Scientist: The target is a DUF4440 domain-containing protein from an Opitutaceae bacterium: MPFFTLVTLTALTSPARAHDPYEAFHSAALSRDRLEMIITMSPTTALRLIDPAARIPRLTPENFHTHRSALLREAAVLFRLTSTGRPLPAQSTAVELTDENDVVFRVTYPRPGPGALAFSATYLARLGDGYGGLFEVTDGPKQKNLGWEQLLWSRPDFEIALPP

The starting design is a 74-residue minibinder: SREAEIYAKMDILIDDTPRYIKHFLRRVKENYEAHKDDESDEELAAQAAADAAFLQQIIDTYKEQMAKLQALLQ

Predicted starting complex, target first:
């Protein structure tokens, strides 16, 4: 307890406080004719994906449009989806910087069939140590939670079983 | 440096309410409010149990991270 007299004590007494290697949030919404993924991350994280050489100091509302094409290309490859062992390719992508200062990707896929649906967060493995996030699967029309998963850079994959 | 990286991560922790926990709790509340009137007691209880179990996983991960930081600073 003594090293971080004030900070350590505050962190130990506040269960809501966390070191945030898990800043990203992911959802997959299943609807009748599609699956829509929404991936939310900080502008700093999104910048690391499109600018690994660190040439761009910051993503801002003023320069976001300049980088939209690069971000849209990343959107299509953030995840690799496999439905019953077959790749499920992205159909459309969108990206925005929100008023809350989040980069939000929206990626639409064809409705997967019943059976195994595998998600691989390949972008987390690319980012490396310290990156991860929460994943929610929903029934899209009702936004009903169907499950939770925690993704890590070192364990970026999970699978769900879709009913008939 | 290693020390600078650690202190930068600690600054983020101090300045932020854990963003992913806040997001998780918001979704749990939204999901309950949206479906409480058209789900059975058994379905609502099963969802609450799943949410509580996942919250425990989030808490355990947080505790592991804090233990790692304490170990690094000894």
């Amino acid at each position: 307890m003594p090293f971080f007299t004030l900070v350590t004590l505050t962190a130990l007494t506040s269960p809501a406080r966390a070191h945030d290697p898990y800043e990203a949030f992911h959802s997959a919404a299943l609807s009748r004719d599609r699956l829509e993924m929404i991936i939310t991350m900080s502008p700093t994280t999104a910048l690391r994906l499109i600018d690994p050489a660190a040439r761009i100091p910051r993503l801002t509302p003023e320069n976001f449009h300049t980088h939209r094409s690069a971000l849209l290309r990343e959107a299509a490859v953030l995840f690799r989806l496999t439905s019953t062992g077959r790749p499920l390719p992205a159909q459309s992508t969108a990206v925005e910087l929100t008023d809350e200062n989040d980069v939000v990707f929206r990626v639409t896929y064809p409705r997967p069939g019943p059976g195994a649906l595998a998600f691989s967060a390949t972008y987390l493995a690319r980012l490396g140590d310290g990156y991860g996030g929460l994943f929610e699967v929903t029934d899209g029309p009702k936004q009903k939670n169907l499950g939770w998963e925690q993704l890590l850079w070192s364990r970026p994959d999970f699978e769900i079983a879709l009913p008939p | 440096s290693r020390e600078a990286e650690i202190y930068a991560k600690m600054d983020i922790l101090i300045d932020d309410t854990p963003r992913y926990i806040k997001h998780f709790l918001r979704r749990v509340k939204e999901n309950y409010e949206a479906h409480k009137d058209d789900e059975s007691d058994e379905e609502l209880a099963a969802q609450a149990a799943a949410d509580a179990a996942f919250l425990q996983q989030i808490i355990d991960t947080y505790k592991e991270q804090m233990a790692k930081l304490q170990a690094l600073l000894q």

Where do they meet?

Colleague: The binder's two helices lie across target strands bearing Phe25, Leu134 and Trp148, bordered by the polar Lys144 and Asn145. A target helix carrying Phe3 and Phe4 lies alongside. All structures and outcomes here are computed, not measured.

Scientist: What does Phe54Leu/Ile58Ser do?

Colleague: On the binder's second helix, Phe54 rests against target Leu134, Trp148, Glu149 and Gln150, and Ile58 also meets Leu134. The pair is predicted to be severely damaging. No reliable complex emerges, perhaps because smaller side chains cover this hydrophobic patch poorly, though either substitution could be responsible.

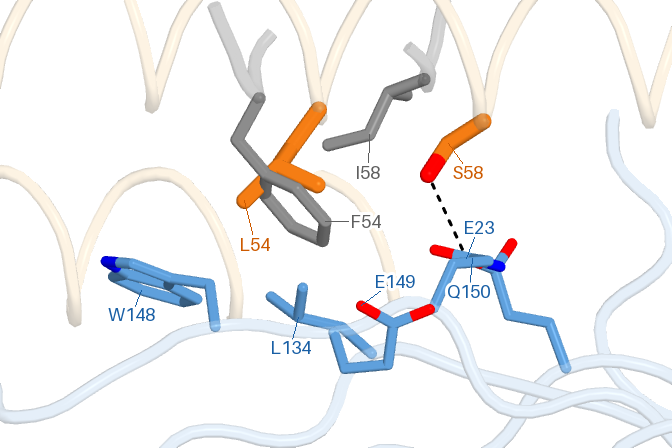
Phe54Leu/Ile58Ser near target Leu134 and Trp148, with old side chains gray, new ones orange and target residues blue. Dashes in these pictures mark polar contacts in a single prediction; some don't hold up in repeat predictions, and the text doesn't count them.

Scientist: And Phe54Tyr, against that same patch?

Colleague: It ranks far lower than the starting design, still the incumbent, and cannot be placed with confidence. Tyrosine adds only a hydroxyl, so the site may lack room or a hydrogen-bond partner for it.

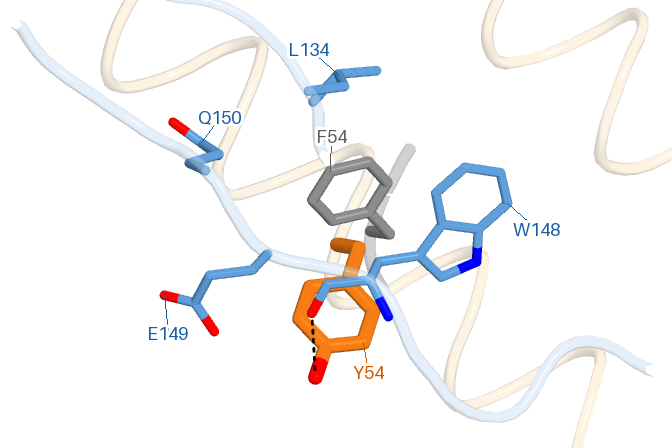
Phe54Tyr with target Leu134, Trp148, Glu149 and Gln150.

Scientist: How about Glu39Lys/Tyr62Pro?

Colleague: Glu39, in the binder's loop, forms a salt bridge with target Lys144; Tyr62, on the second helix, has no lasting contact. The design is computed to be highly unfavorable, and its placement is uncertain. Charge repulsion and proline's disruption of the helix are both plausible causes.

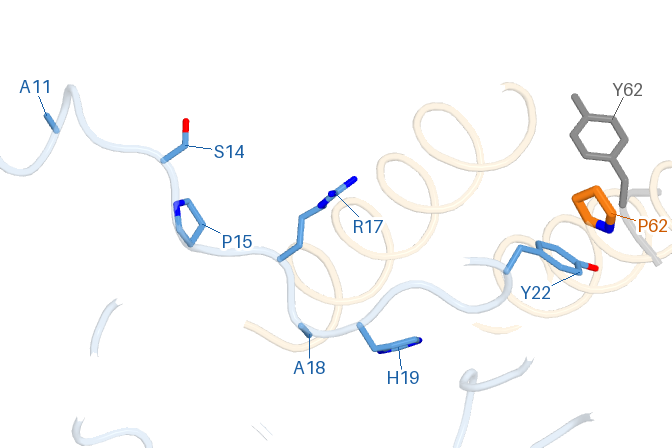
Tyr62Pro with target Ala11, Arg17, His19 and Tyr22.

Scientist: What about Leu13Val/Asn31Gly, on the first helix?

Colleague: Leu13 makes no persistent contact, while Asn31 hydrogen-bonds to the backbone of target Asn145. Together the substitutions are expected to reduce affinity. The binder shifts, and neither new residue engages the target. The lost bond may matter, as may the poorer helix-forming tendency of both replacements.

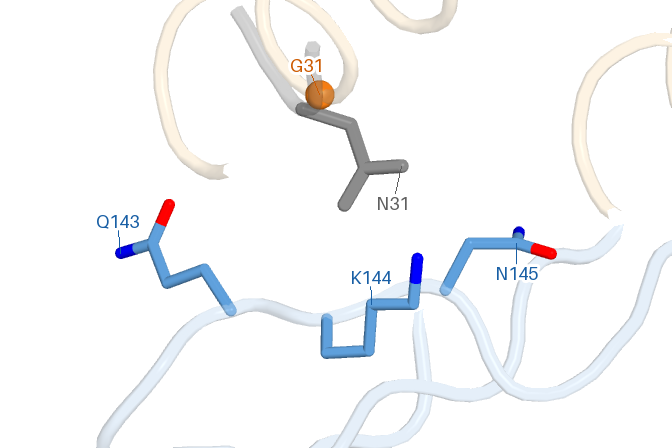
Asn31Gly beside target Gln143, Lys144 and Asn145.

Scientist: And His35Asn, a turn further along?

Colleague: His35 touches target Lys142 and Lys144, hydrogen-bonding to the former's backbone. The substitution is predicted to be beneficial, and this design becomes the incumbent. Asn35 keeps only the Lys144 contact as the binder moves. A smaller side chain may let the helix settle better, but the contacts alone don't explain the gain.

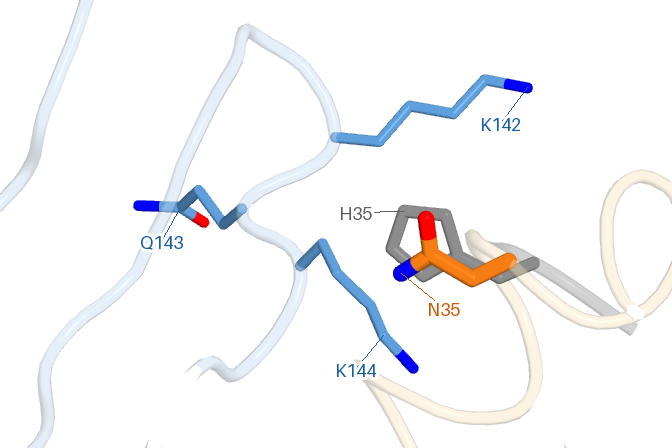
His35Asn beside target Lys142, Gln143 and Lys144.

Scientist: With Asn35 carried forward, what does Glu39Asp do?

Colleague: Glu39 lies against target Lys144 and pairs with its charge. Shortening it is predicted to be neutral, so the incumbent stays. Asp39 preserves the salt bridge, although binder Gln47 loses its hydrogen bond to that lysine. Charge seems to matter more here than reach.

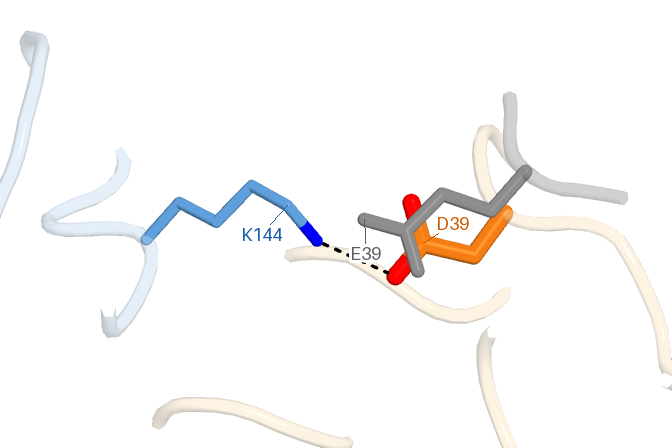
Glu39Asp near target Lys144, with the old binder overlaid on the new pose.

Scientist: What happens with Asp16Arg?

Colleague: Asp16, on the first helix, hydrogen-bonds to the backbone of target Tyr22 and Glu23, close to Glu23's like charge. The reversal is predicted to be tolerated, without displacing the incumbent. Arg16 only grazes target Asp20, while binder Gln57 gains a backbone hydrogen bond with target Gln150. Relief of repulsion may offset the lost bonds.

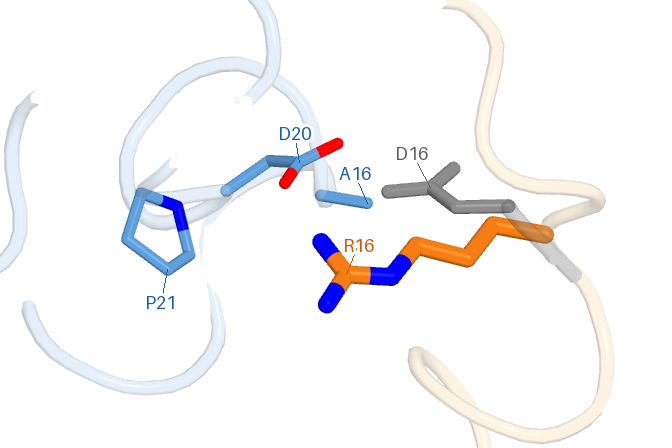
Asp16Arg near target Asp20 and Pro21, with the old binder superimposed on the new pose.

Scientist: And Asn31Ser?

Colleague: Asn31 both nestles against target Asn145 and bonds to its backbone. Serine ranks lower. It keeps the hydrogen bond but loses the packing, and in the shifted complex binder Asp38 loses a salt bridge with target Lys142. Asparagine's extra length probably helps position this end of the helix.

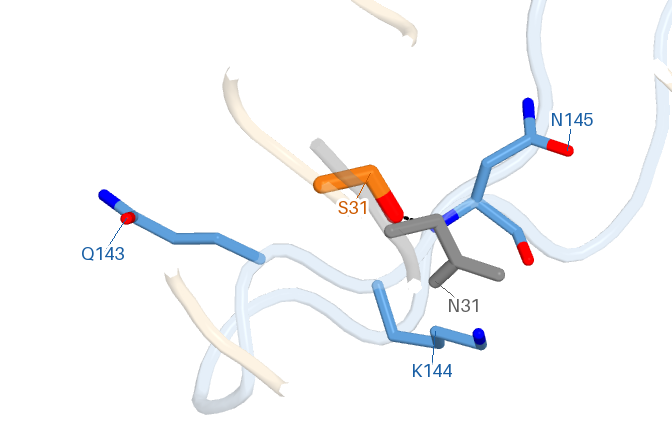
Asn31Ser with target Gln143, Lys144 and Asn145.

Scientist: How does His23Phe/Gln65Met fare?

Colleague: His23, on the first helix, touches target Phe25; Gln65, on the second, hydrogen-bonds to target Tyr22. The pair is predicted to be deleterious. Phe23 reaches target Val7 as well as Phe25, and Met65 meets target Pro21, but the Tyr22 bond disappears, as does binder Arg19's salt bridge with target Asp102. The nonpolar contact apparently fails to repay those losses.

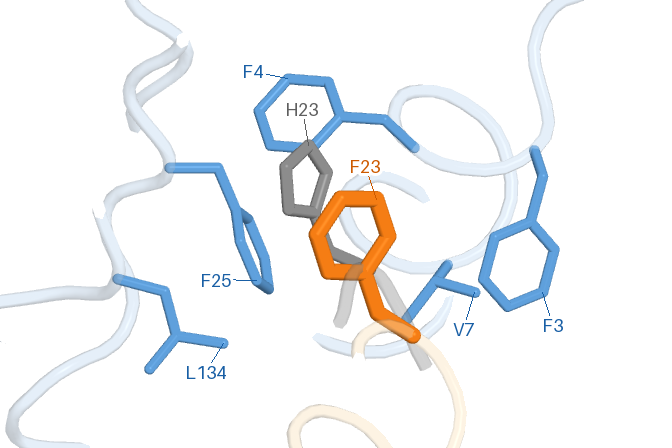
His23Phe with target Val7, Phe25 and Leu134.

Scientist: What about Asp51Met/Thr61Glu?

Colleague: These second-helix residues hydrogen-bond to target Trp148 and Gln150, respectively. Replacing both is expected to reduce affinity sharply. The new side chains scarcely reach those partners, and binder Asn31 lets go of target Asn145. The longer residues may unseat the binder, though their effects can't be separated.

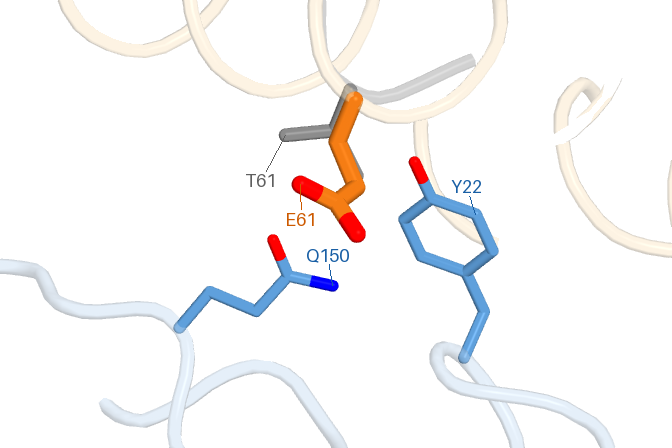
Thr61Glu near target Tyr22 and Gln150, with the old binder overlaid on the new pose.

Scientist: And Ala34Leu/Phe54Tyr?

Colleague: Ala34, on the first helix, brushes target Lys142, while Phe54 covers the patch around target Trp148. This design ranks far lower and has no dependable placement. Phe54Tyr behaves that way alone, so it is the likelier cause, and leucine offers no rescue.

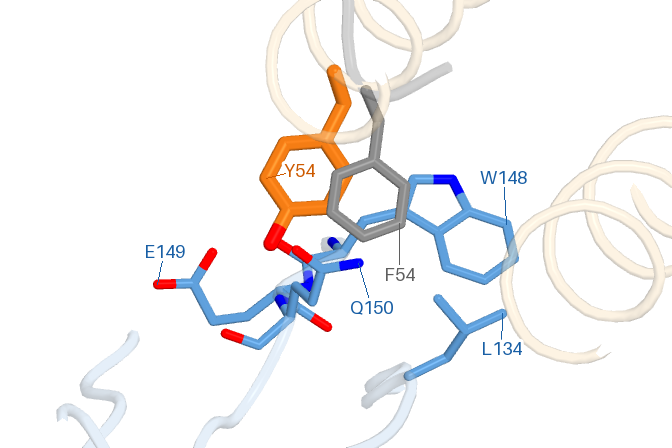
Phe54Tyr near target Leu134 and Trp148, with the variant overlaid on the earlier design's pose.

Scientist: What does Phe54Leu do by itself?

Colleague: It removes the ring lying against target Leu134, Trp148, Glu149 and Gln150, and is computed to be strongly unfavorable. Leucine still touches all but Gln150, yet the binder shifts and its Arg27 loses packing against target Glu136 and a bond to target Gln143. Given the tyrosine result, the site seems to need phenylalanine's particular flat, nonpolar shape.

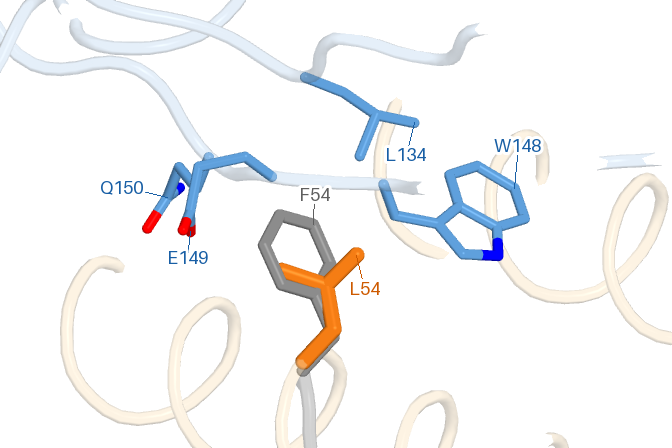
Phe54Leu with target Leu134, Trp148, Glu149 and Gln150.

Scientist: How about Phe24Gln?

Colleague: Phe24 meets target Trp148 from the first helix. Glutamine is predicted to be very damaging, leaving no trustworthy model of the complex. A flexible polar amide is probably a poor substitute for an aromatic ring against tryptophan.

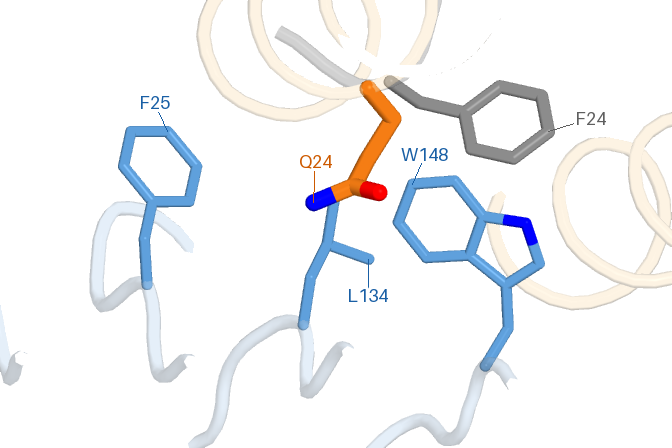
Phe24Gln near target Phe25, Leu134 and Trp148, with the variant superimposed on the earlier design's pose.

Scientist: And Pro18Ala/Tyr62Phe?

Colleague: Neither Pro18, on the first helix, nor Tyr62 holds a steady contact. The pair is expected to enhance affinity greatly, giving a new incumbent. Ala18 meets target Ala11, and Phe62 meets target Phe3 and Val7. As the binder repositions, its Asp11, Asp15 and Tyr20 gain contacts with target Arg17, His19 and Phe25, respectively, although its Asp51 and Thr61 lose their hydrogen bonds. Removing proline may regularize the helix, and removing the hydroxyl may suit the nonpolar surface, but neither effect is isolated.

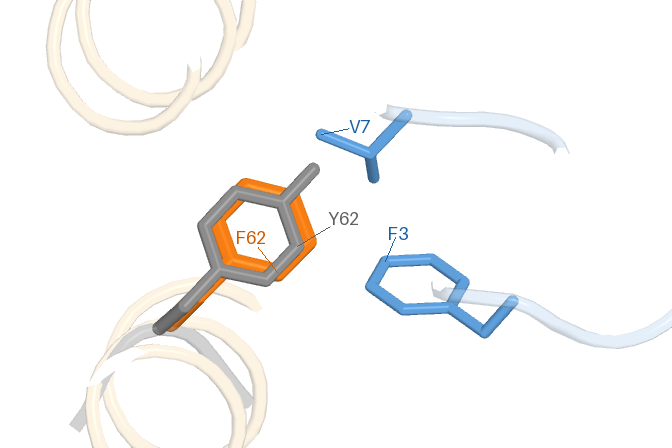
Tyr62Phe beside target Phe3 and Val7.

Scientist: Building on that design, what about Ile14Thr?

Colleague: Ile14, on the first helix, has no stable partner on the target. The substitution is predicted to be neutral and isn't kept. Threonine finds no partner either, which probably explains the indifference.

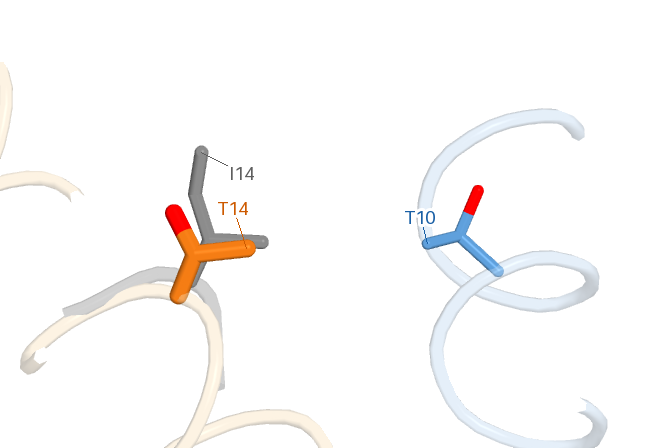
Ile14Thr with target Thr10.

Scientist: What happens with Ile59Gln/Phe62Glu?

Colleague: On the second helix, Ile59 touches target Phe4, and Phe62 touches target Phe3 and Val7. The design ranks about level with the incumbent, which stays. Both polar replacements disengage, and binder Asp11 and Asp15 lose salt bridges with target Arg17. The contacts don't explain this tolerance, which cautions against crediting Phe62's packing for the earlier gain.

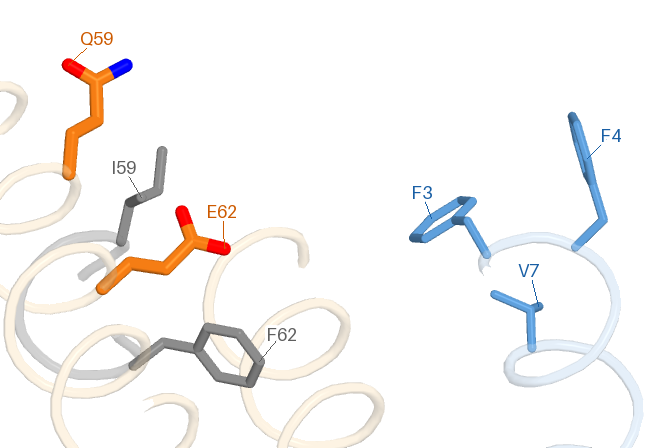
Ile59Gln/Phe62Glu with target Phe3, Phe4 and Val7.

Scientist: And Asn31Gly/Glu39Trp?

Colleague: Asn31 still bonds to the backbone of target Asn145, and Glu39 pairs with target Lys144. This combination is computed to be unfavorable. Glycine loses contact, while tryptophan leans on Lys144 without a salt bridge; distant contacts with target Arg17 and Ala11 also vanish. Either substitution may contribute, although every design replacing Asn31 ranks lower.

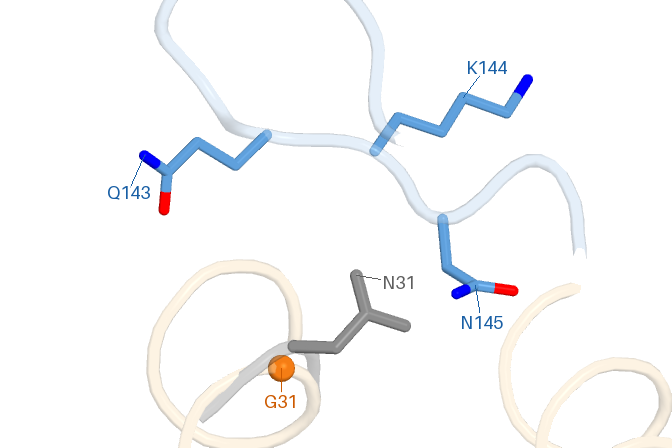
Asn31Gly near target Gln143, Lys144 and Asn145.

Scientist: What does Ile59Tyr do?

Colleague: Ile59 sits against target Phe4. Tyrosine is predicted to be tolerated but brings no advantage. It reaches target Phe3 as well as Phe4, suggesting that extra packing on this helix counts for little.

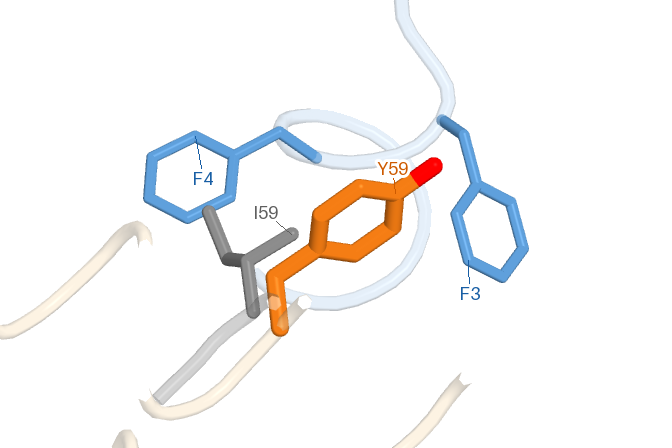
Ile59Tyr beside target Phe3 and Phe4.

Scientist: Which design is best overall?

Colleague: The one carrying Pro18Ala/His35Asn/Tyr62Phe ranks far higher than the start and has a confidently predicted interface: SREAEIYAKMDILIDDTARYIKHFLRRVKENYEANKDDESDEELAAQAAADAAFLQQIIDTFKEQMAKLQALLQ

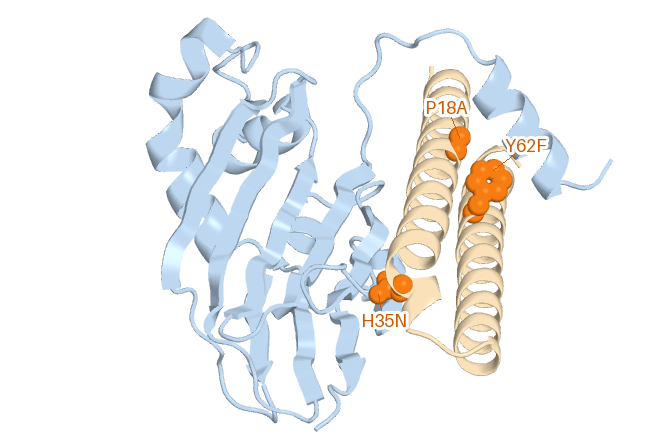
The whole final complex, with the target pale blue, the binder pale orange and the Pro18Ala/His35Asn/Tyr62Phe side chains as orange spheres.

Scientist: So what does this target want from a binder?

Colleague: The predictions favor an aromatic core, with binder Phe24 and Phe54 against target Trp148, and Phe54 and Ile58 covering target Leu134. At the polar edge they favor binder Asn31 against target Asn145, and asparagine over histidine at 35; either acidic residue at 39 can pair with target Lys144. Alanine at 18 and phenylalanine at 62 are favored as a pair, while binder positions 14, 16 and 59 appear permissive.

They argue against leucine or tyrosine at 54, glutamine at 24 and shorter residues at 31. With less certainty, since the evidence comes from combined substitutions, they discourage proline within the helices, losing the acid at 39, nonpolar replacements at 23 and 65, and longer side chains at 51 and 61.